User: The target is phosphoribosyl-AMP cyclohydrolase from Pseudoclavibacter alba.

Target sequence: MRDVVELSDAEVEEIIDSCTFNADGLIPAVVTAEGSAELLMVAWLNAESLRLTLTTREVTYWSRSRQELWRKGATSGHTQRLIECSLDCDRDVLHLVVEQAGAACHTGTRSCFDGDTLAVRFVASEGAA

Starting minibinder: GDEDEDDEDDEVEEFIDAVKEIVEKFADSDKGLSSKRKEIMEQLAKLVRKFLDKYELSPDQKKELREILERLESYLKANSS

This is the structural model for those sequences.
Amino acid sequence: MRDVVELSDAEVEEIIDSCTFNADGLIPAVVTAEGSAELLMVAWLNAESLRLTLTTREVTYWSRSRQELWRKGATSGHTQRLIECSLDCDRDVLHLVVEQAGAACHTGTRSCFDGDTLAVRFVASEGAA
Amino acid sequence: GDEDEDDEDDEVEEFIDAVKEIVEKFADSDKGLSSKRKEIMEQLAKLVRKFLDKYELSPDQKKELREILERLESYLKANSS
Repeated sequence: MRDVVELSDAEVEEIIDSCTFNADGLIPAVVTAEGSAELLMVAWLNAESLRLTLTTREVTYWSRSRQELWRKGATSGHTQRLIECSLDCDRDVLHLVVEQAGAACHTGTRSCFDGDTLAVRFVASEGAA
Repeated sequence: GDEDEDDEDDEVEEFIDAVKEIVEKFADSDKGLSSKRKEIMEQLAKLVRKFLDKYELSPDQKKELREILERLESYLKANSS
């Protein structure tokens, strides 16, 4: 059952209520690519970012360092579309399966991990320090 | 201007903290035998190794990631059967 139909408000709240958030109101997520199942990133969500993710299908994270919502690809347009959302058996780690639009660029929208974004950011801005 | 690199350091620290939390949650569970958890832990170890090999990190960040990797490898070895 992979049809991502519009979730009712009640279904969204049920999913959120099933999550075990930590003392800071956060839950960590592992994010994998649809198809390859490769781990793309790990990130944090709070209840608000999870609600936005479920209702809009555009994955939204919480930045602990910035204390704000964060949506990957919001500037470039290469967003992550939510395909599946599940919880581990202890309900304290989210698993998000996503599809990334426009994977043809070298802008590093692949994020901070195996794409060229993080390597370019740290190596290029710091140089060969 | 050189002390304002906090943005990139904060993103690295955020990654380190998220991985540490996931590893702690999976390692502390008596239910660590799930094949899904094992697969995620194996992929986390790969991701941490790529981070260590491909990025210029501070000595403290390298130390934290190496410690995380050791915990991941120890957990995977203990749960290999």

All structures and binding effects discussed here are computed, not measured.

If the binder carries E14Y+F26K, does it lose grip on the target?

Reply: Yes, its predicted grip loosens. Binder Y14 reaches target S63 and W70 but gives up glutamate's hydrogen bond to the target's R64 backbone. Binder K26 trades packing on target D88 and V93 for salt bridges with D88, D90 and D92. The pose shifts, and binder K25 loses its own bridge to target D92. Either mutation could be responsible, and the starting design remains the baseline.

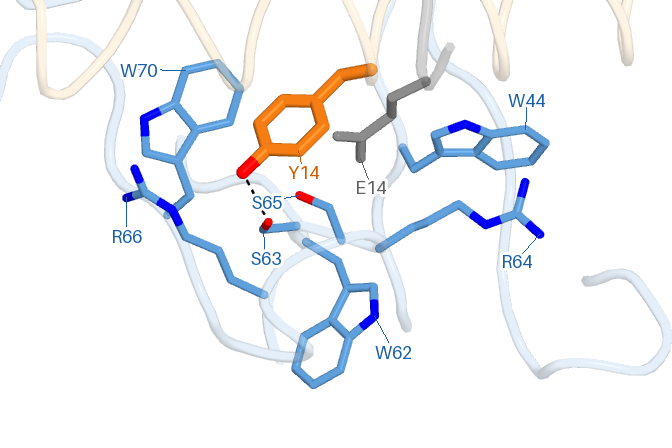
E14Y, with the old side chain gray and the new one orange, near target W44, S63, R64 and W70 in blue. The close-ups each come from a single predicted structure, whose polar contacts are dashed; the text goes by what most predictions agree on, which may be fewer bonds.

User: Would Q43L+L44V beat the baseline at binding?

Reply: Probably not; it is predicted to fall short. Binder Q43 hydrogen-bonds to the backbone of target A37 and rests against E38 and L39. Leucine cannot make that bond and keeps only target L39. The smaller binder V44 still meets that residue too, but the pose shifts.

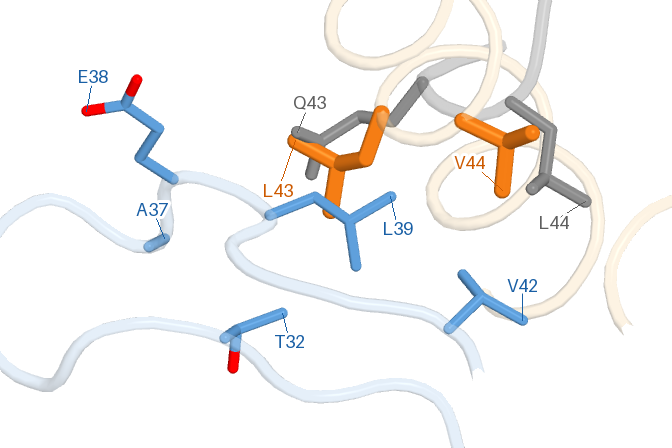
Q43L+L44V beside target A37, E38, L39 and V42.

User: E14D+A18V: keep or toss?

Reply: Keep; predicted binding improves, making this the baseline. Binder D14 hydrogen-bonds to target S63 and S65 and to the backbones of R64 and S65, so the shorter acid seems to fit this loop better. Binder V18 adds target P28 and A43 to alanine's contacts with V42 and W44, plausibly filling a hydrophobic patch. Either mutation, or both, may supply the gain.

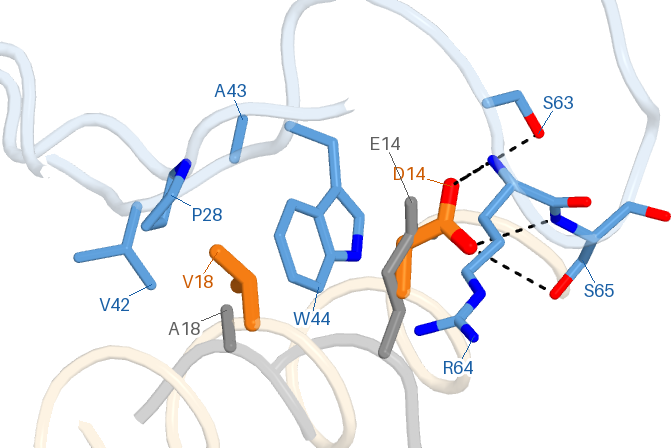
E14D+A18V with target P28, V42, W44 and S63 to S65.

User: Would adding R37H+Q43L loosen the grip?

Reply: Yes, the modelled grip loosens sharply. Binder R37 forms salt bridges with target D88 and D90, whereas the shorter, mostly neutral histidine only grazes D88. Binder L43 forfeits hydrogen bonds to the backbones of target A37 and L39. Removing two polar anchors from the second helix together may explain the size of the drop.

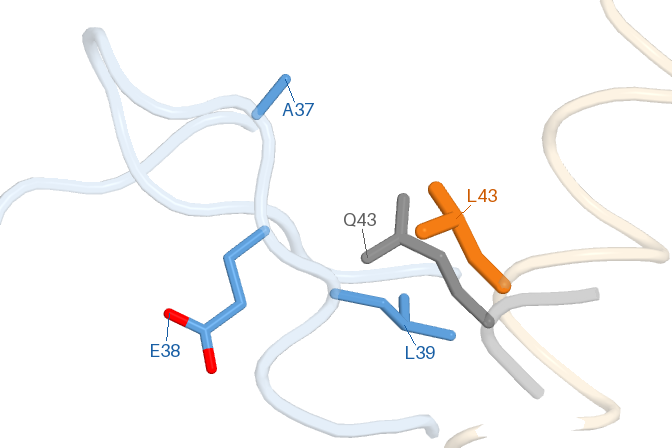
Q43L beside target A37, E38 and L39.

User: Assuming F15D+K36L is built, does it outdo the baseline?

Reply: Probably not; computed binding is weaker. Binder F15 lies against target V42, a nonpolar surface that aspartate hardly reaches and should suit poorly. Binder position 36 moves from target C112 and F113 to H95. The pose also shifts, and binder D14 loses its bond to target S63 while picking up W44 and a salt bridge with R64.

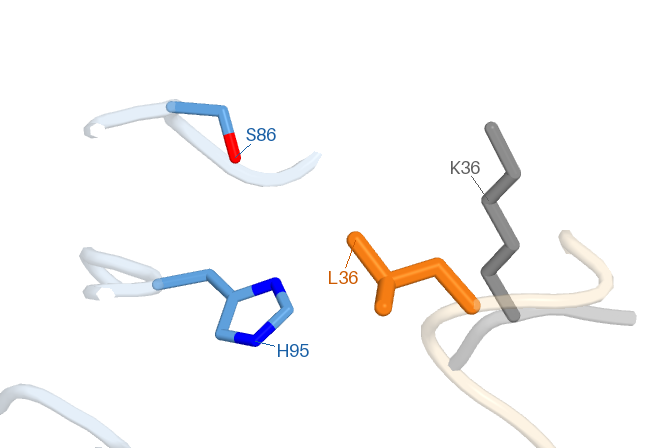
K36L near target S86 and H95, with the old binder laid onto the new pose.

User: Is V18N one to keep or toss?

Reply: Toss; predicted binding is far worse. Binder N18 hydrogen-bonds to target W44, R64 and the V42 backbone, but loses P28. Nearby, binder D14 loses its bond to the target's R64 backbone. Because this mutation stands alone, it suggests that nonpolar packing is worth more here than extra hydrogen bonds, perhaps because an amide must shed water to enter the site.

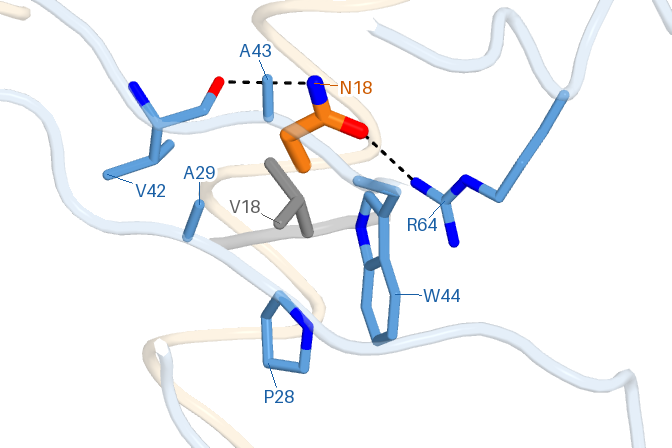
V18N among target P28, V42, A43, W44 and R64.

User: Does G32P cost the binder any grip?

Reply: No, its grip is predicted to tighten, and it becomes the baseline. Neither glycine nor proline at this binder loop position makes a lasting target contact, so the contacts do not explain the gain. Proline may stiffen the loop leading into the second helix.

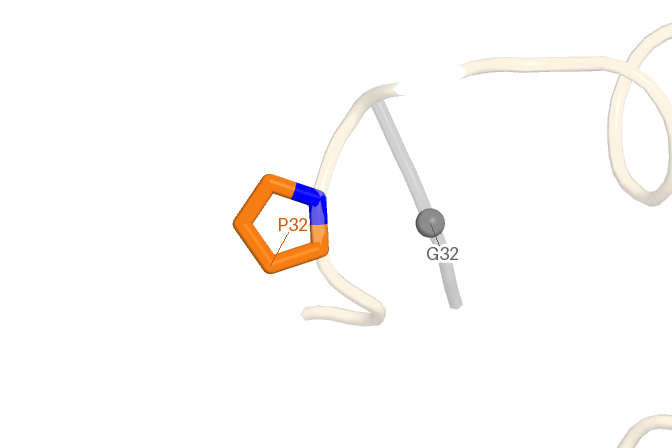
G32P, with no target residue close enough to draw.

User: Would F15D+R37H bind better than that baseline?

Reply: Probably not; it is expected to bind less well. Binder D15 gives up most of the ring's contact with target V42, and binder H37 loses arginine's salt bridge with target D88. Binder D14 also loses its bonds to target S63 and S65, though it gains a bridge with R64. The two mutations' costs cannot be separated.

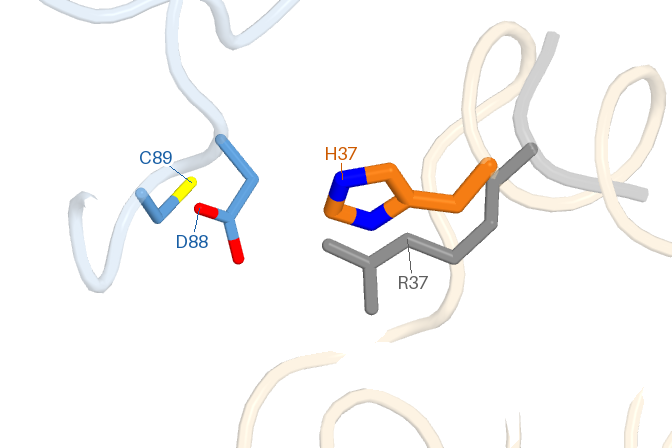
R37H beside target D88 and C89.

User: K25E+S34L: keep or toss, for binding?

Reply: Toss; computed binding worsens greatly. Binder K25 pairs with target D92 and leans on V93, whereas glutamate puts a negative charge beside D92. In the binder's loop, S34 just brushes target D114, while leucine settles against C89. The pose shifts. Repulsion is a plausible cause, although the bulkier loop residue may contribute.

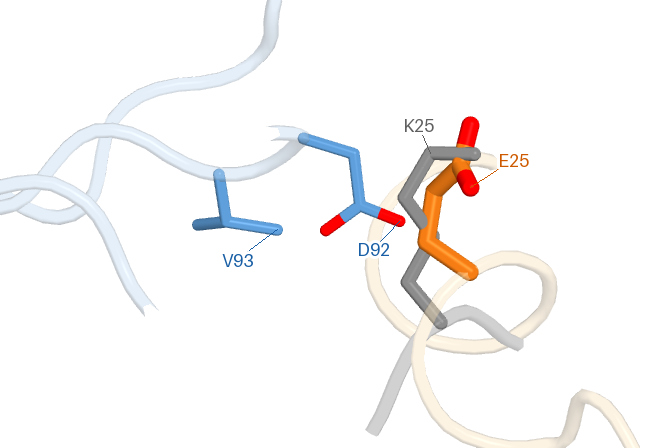
K25E beside target D92 and V93.

User: With V18I+L44H, would the hold on the target weaken?

Reply: Yes, by a large margin in the prediction. Binder I18 touches the same four target residues as valine, and binder H44 still meets target L39. Yet the pose shifts, and binder D14 loses its bonds to target S63 and S65. Isoleucine may be too bulky, or polar histidine may be a poor partner for leucine.

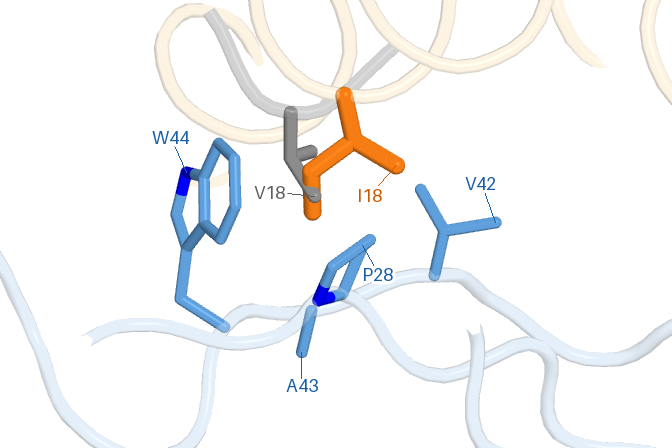
V18I against target P28, V42, A43 and W44.

User: Could Q43V+L44F beat the baseline?

Reply: Probably not; it is predicted to fall far short. The variant cannot be placed reliably on the target, so its contacts are unknown. Valine cannot reproduce binder Q43's bonds to the target's A37 and L39 backbones, and phenylalanine might crowd target L39, but this is inference from the baseline's structure.

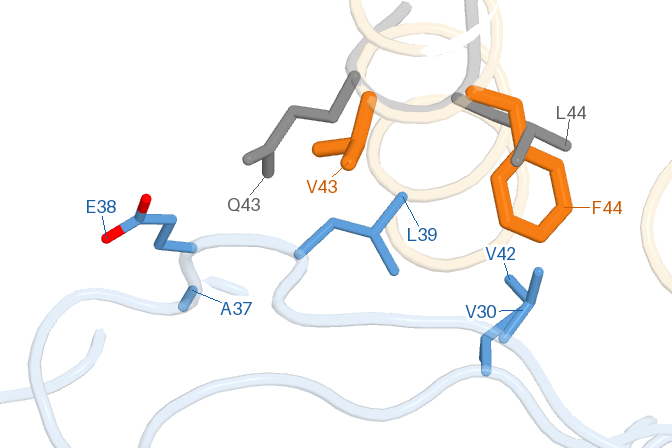
Q43V+L44F laid onto the earlier pose, near target V30, A37, E38, L39 and V42.

User: Should E3I+L47G be kept or tossed?

Reply: Tossed; modelled binding worsens. Binder E3 only skims target R66, and isoleucine finds no steady partner. Binder position 47 scarcely reaches target L39 before or after. These faint contacts explain little. Glycine may destabilize the second helix, and at a distance binder D14 loses its bonds to target S63 and S65.

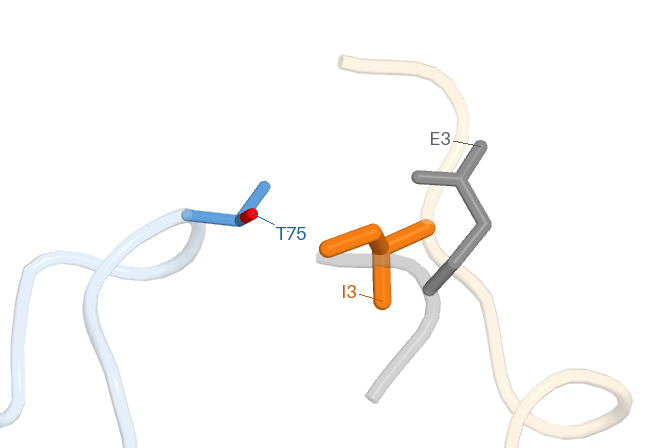
E3I near target T75, with the old binder laid onto the new pose.

User: If L33H+S74A is made, does it lose grip?

Reply: No, the predicted grip tightens, so both mutations join the baseline. Binder H33 makes a glancing contact with target D114 that leucine lacks, while binder position 74, on the third helix, has no steady partner either way. Elsewhere, binder F26 gains packing on target D88 and F113, and binder K31 gains a salt bridge with target D88. The benefit may be indirect, through a resettled loop or alanine's preference for helices.

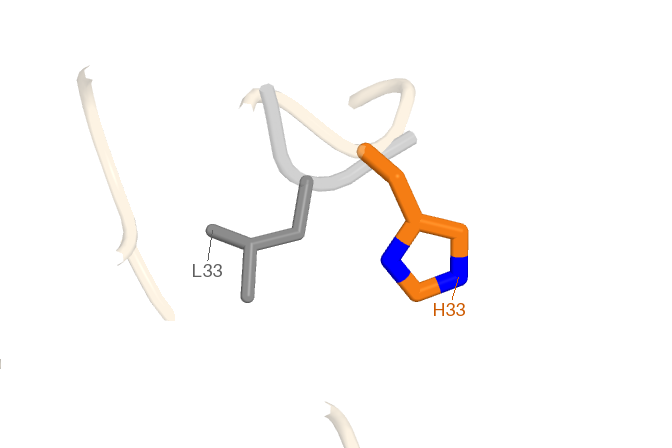
L33H, with no target residue near enough to be shown.

User: Would D14S improve on this baseline?

Reply: Probably not; its computed binding is weaker. Binder D14's hydrogen bonds to target S63, R64 and S65 give way to serine's bond to W44. The pose shifts, and binder K36 leaves target C112 and F113. This lone mutation suggests that a small hydroxyl cannot replace a carboxylate, which accepts bonds from several loop donors at once.

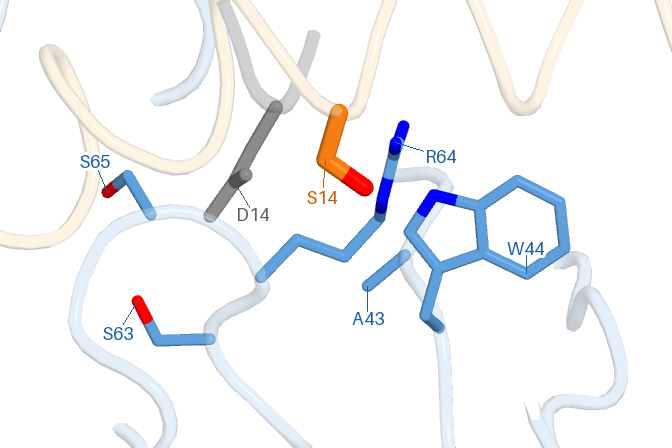
D14S with target A43, W44, S63, R64 and S65.

User: And K25L+S29R: keep or toss?

Reply: Toss; binding is predicted to decline. Binder L25 lies against target D92 and V93, as lysine does in this baseline, and binder position 29 has no stable contact as serine or arginine. Binder D10 loses its salt bridge with target R66, and binder P32 loses a contact with target C89. The cause is unclear, though leucine may suit the acidic surroundings less well than lysine.

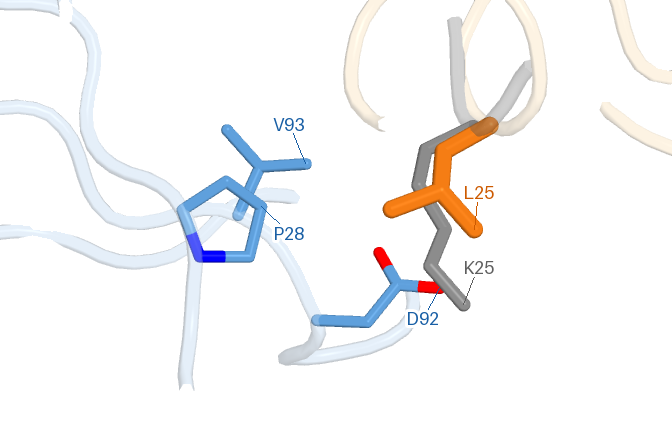
K25L near target P28, D92 and V93.

User: Would E13K+D14E weaken the grip?

Reply: Yes, the modelled grip loosens. Binder position 13 has no steady target partner either way. Binder E14 keeps the bond to the target's R64 backbone but loses those to S63 and S65. The extra methylene probably carries the acid out of position, although the neighbouring charge reversal may also matter.

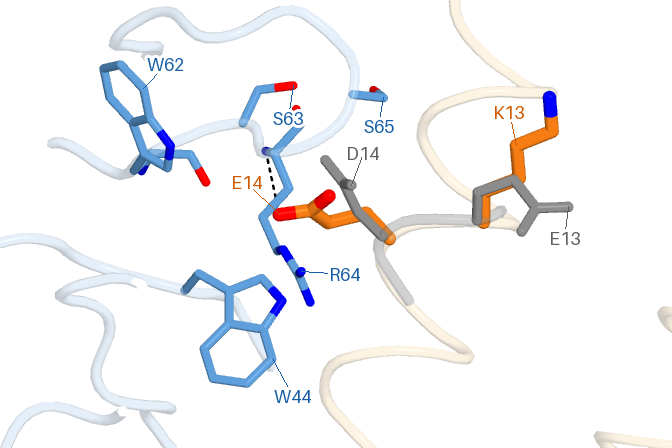
E13K+D14E near target W44, W62, S63, R64 and S65.

User: Assuming S29R+R37H is built, would it beat the baseline?

Reply: Probably not; it falls short in the prediction. Binder R29, like serine, finds no lasting partner. Binder R37 now only brushes target D88, C89 and D114, and histidine just grazes F113 and D114, which explains little. The cost may be indirect, as binder F26 loses target F113 and binder P32 loses target C89.

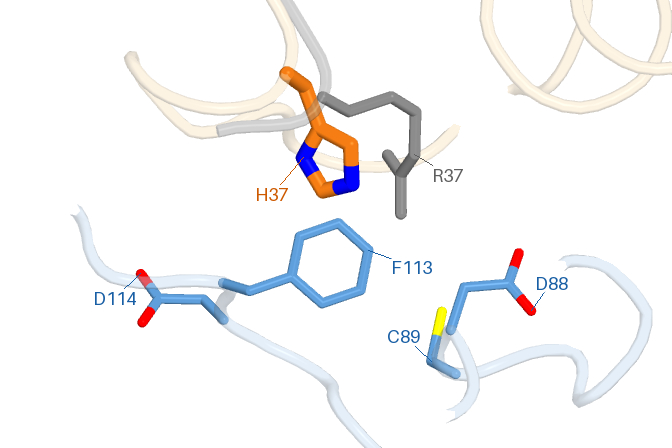
R37H near target D88, C89, F113 and D114.

User: Which design is best overall?

Reply: The one carrying E14D+A18V+G32P+L33H+S74A. It is predicted to bind far better than the start, and its interface is modelled with confidence.

Its sequence: GDEDEDDEDDEVEDFIDVVKEIVEKFADSDKPHSSKRKEIMEQLAKLVRKFLDKYELSPDQKKELREILERLEAYLKANSS

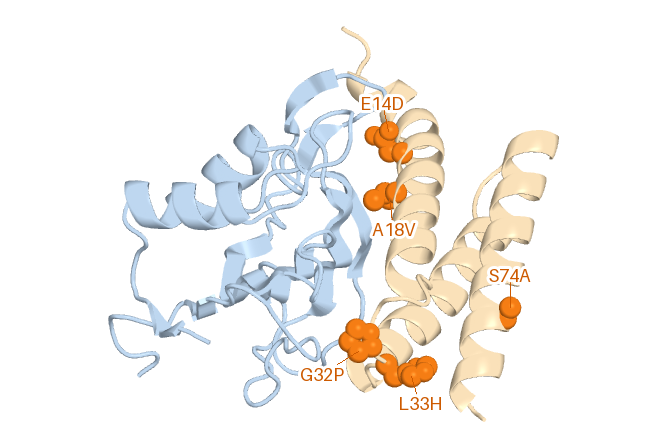
The final complex, with the target pale blue, the binder pale orange and the side chains that differ from the start as orange spheres.

User: What does this target want from a binder?

Reply: On the binder's first helix, the predictions favor aspartate at 14, bonding to the target's S63 to S65 loop, and a compact nonpolar valine at 18, against target P28, V42, A43 and W44. Single mutations support both choices. Binder F15 and I22 extend the hydrophobic cover over target V42, while binder D10 and D17 pair with target R66 and R64.

Near the target's acidic D88, D90 and D92, they favor positive binder residues, K25, K31 and R37, with aromatic F26 alongside. On the second helix, they favor glutamine at 43 for bonds to the target's A37 and L39 backbones, flanked by nonpolar binder I40 and L44. Support for these comes from contacts or paired mutations, so it is less certain. In the binder's loop, proline at 32 improves predicted binding on its own, while H33 is only assessed together with A74.

The predictions disfavor a polar residue at binder position 18 and serine at 14. With the caution due to paired mutations, they also argue against longer side chains at 14, acids at 15 or 25, histidine at 37, rings at 44, and nonpolar replacements for the amide at 43.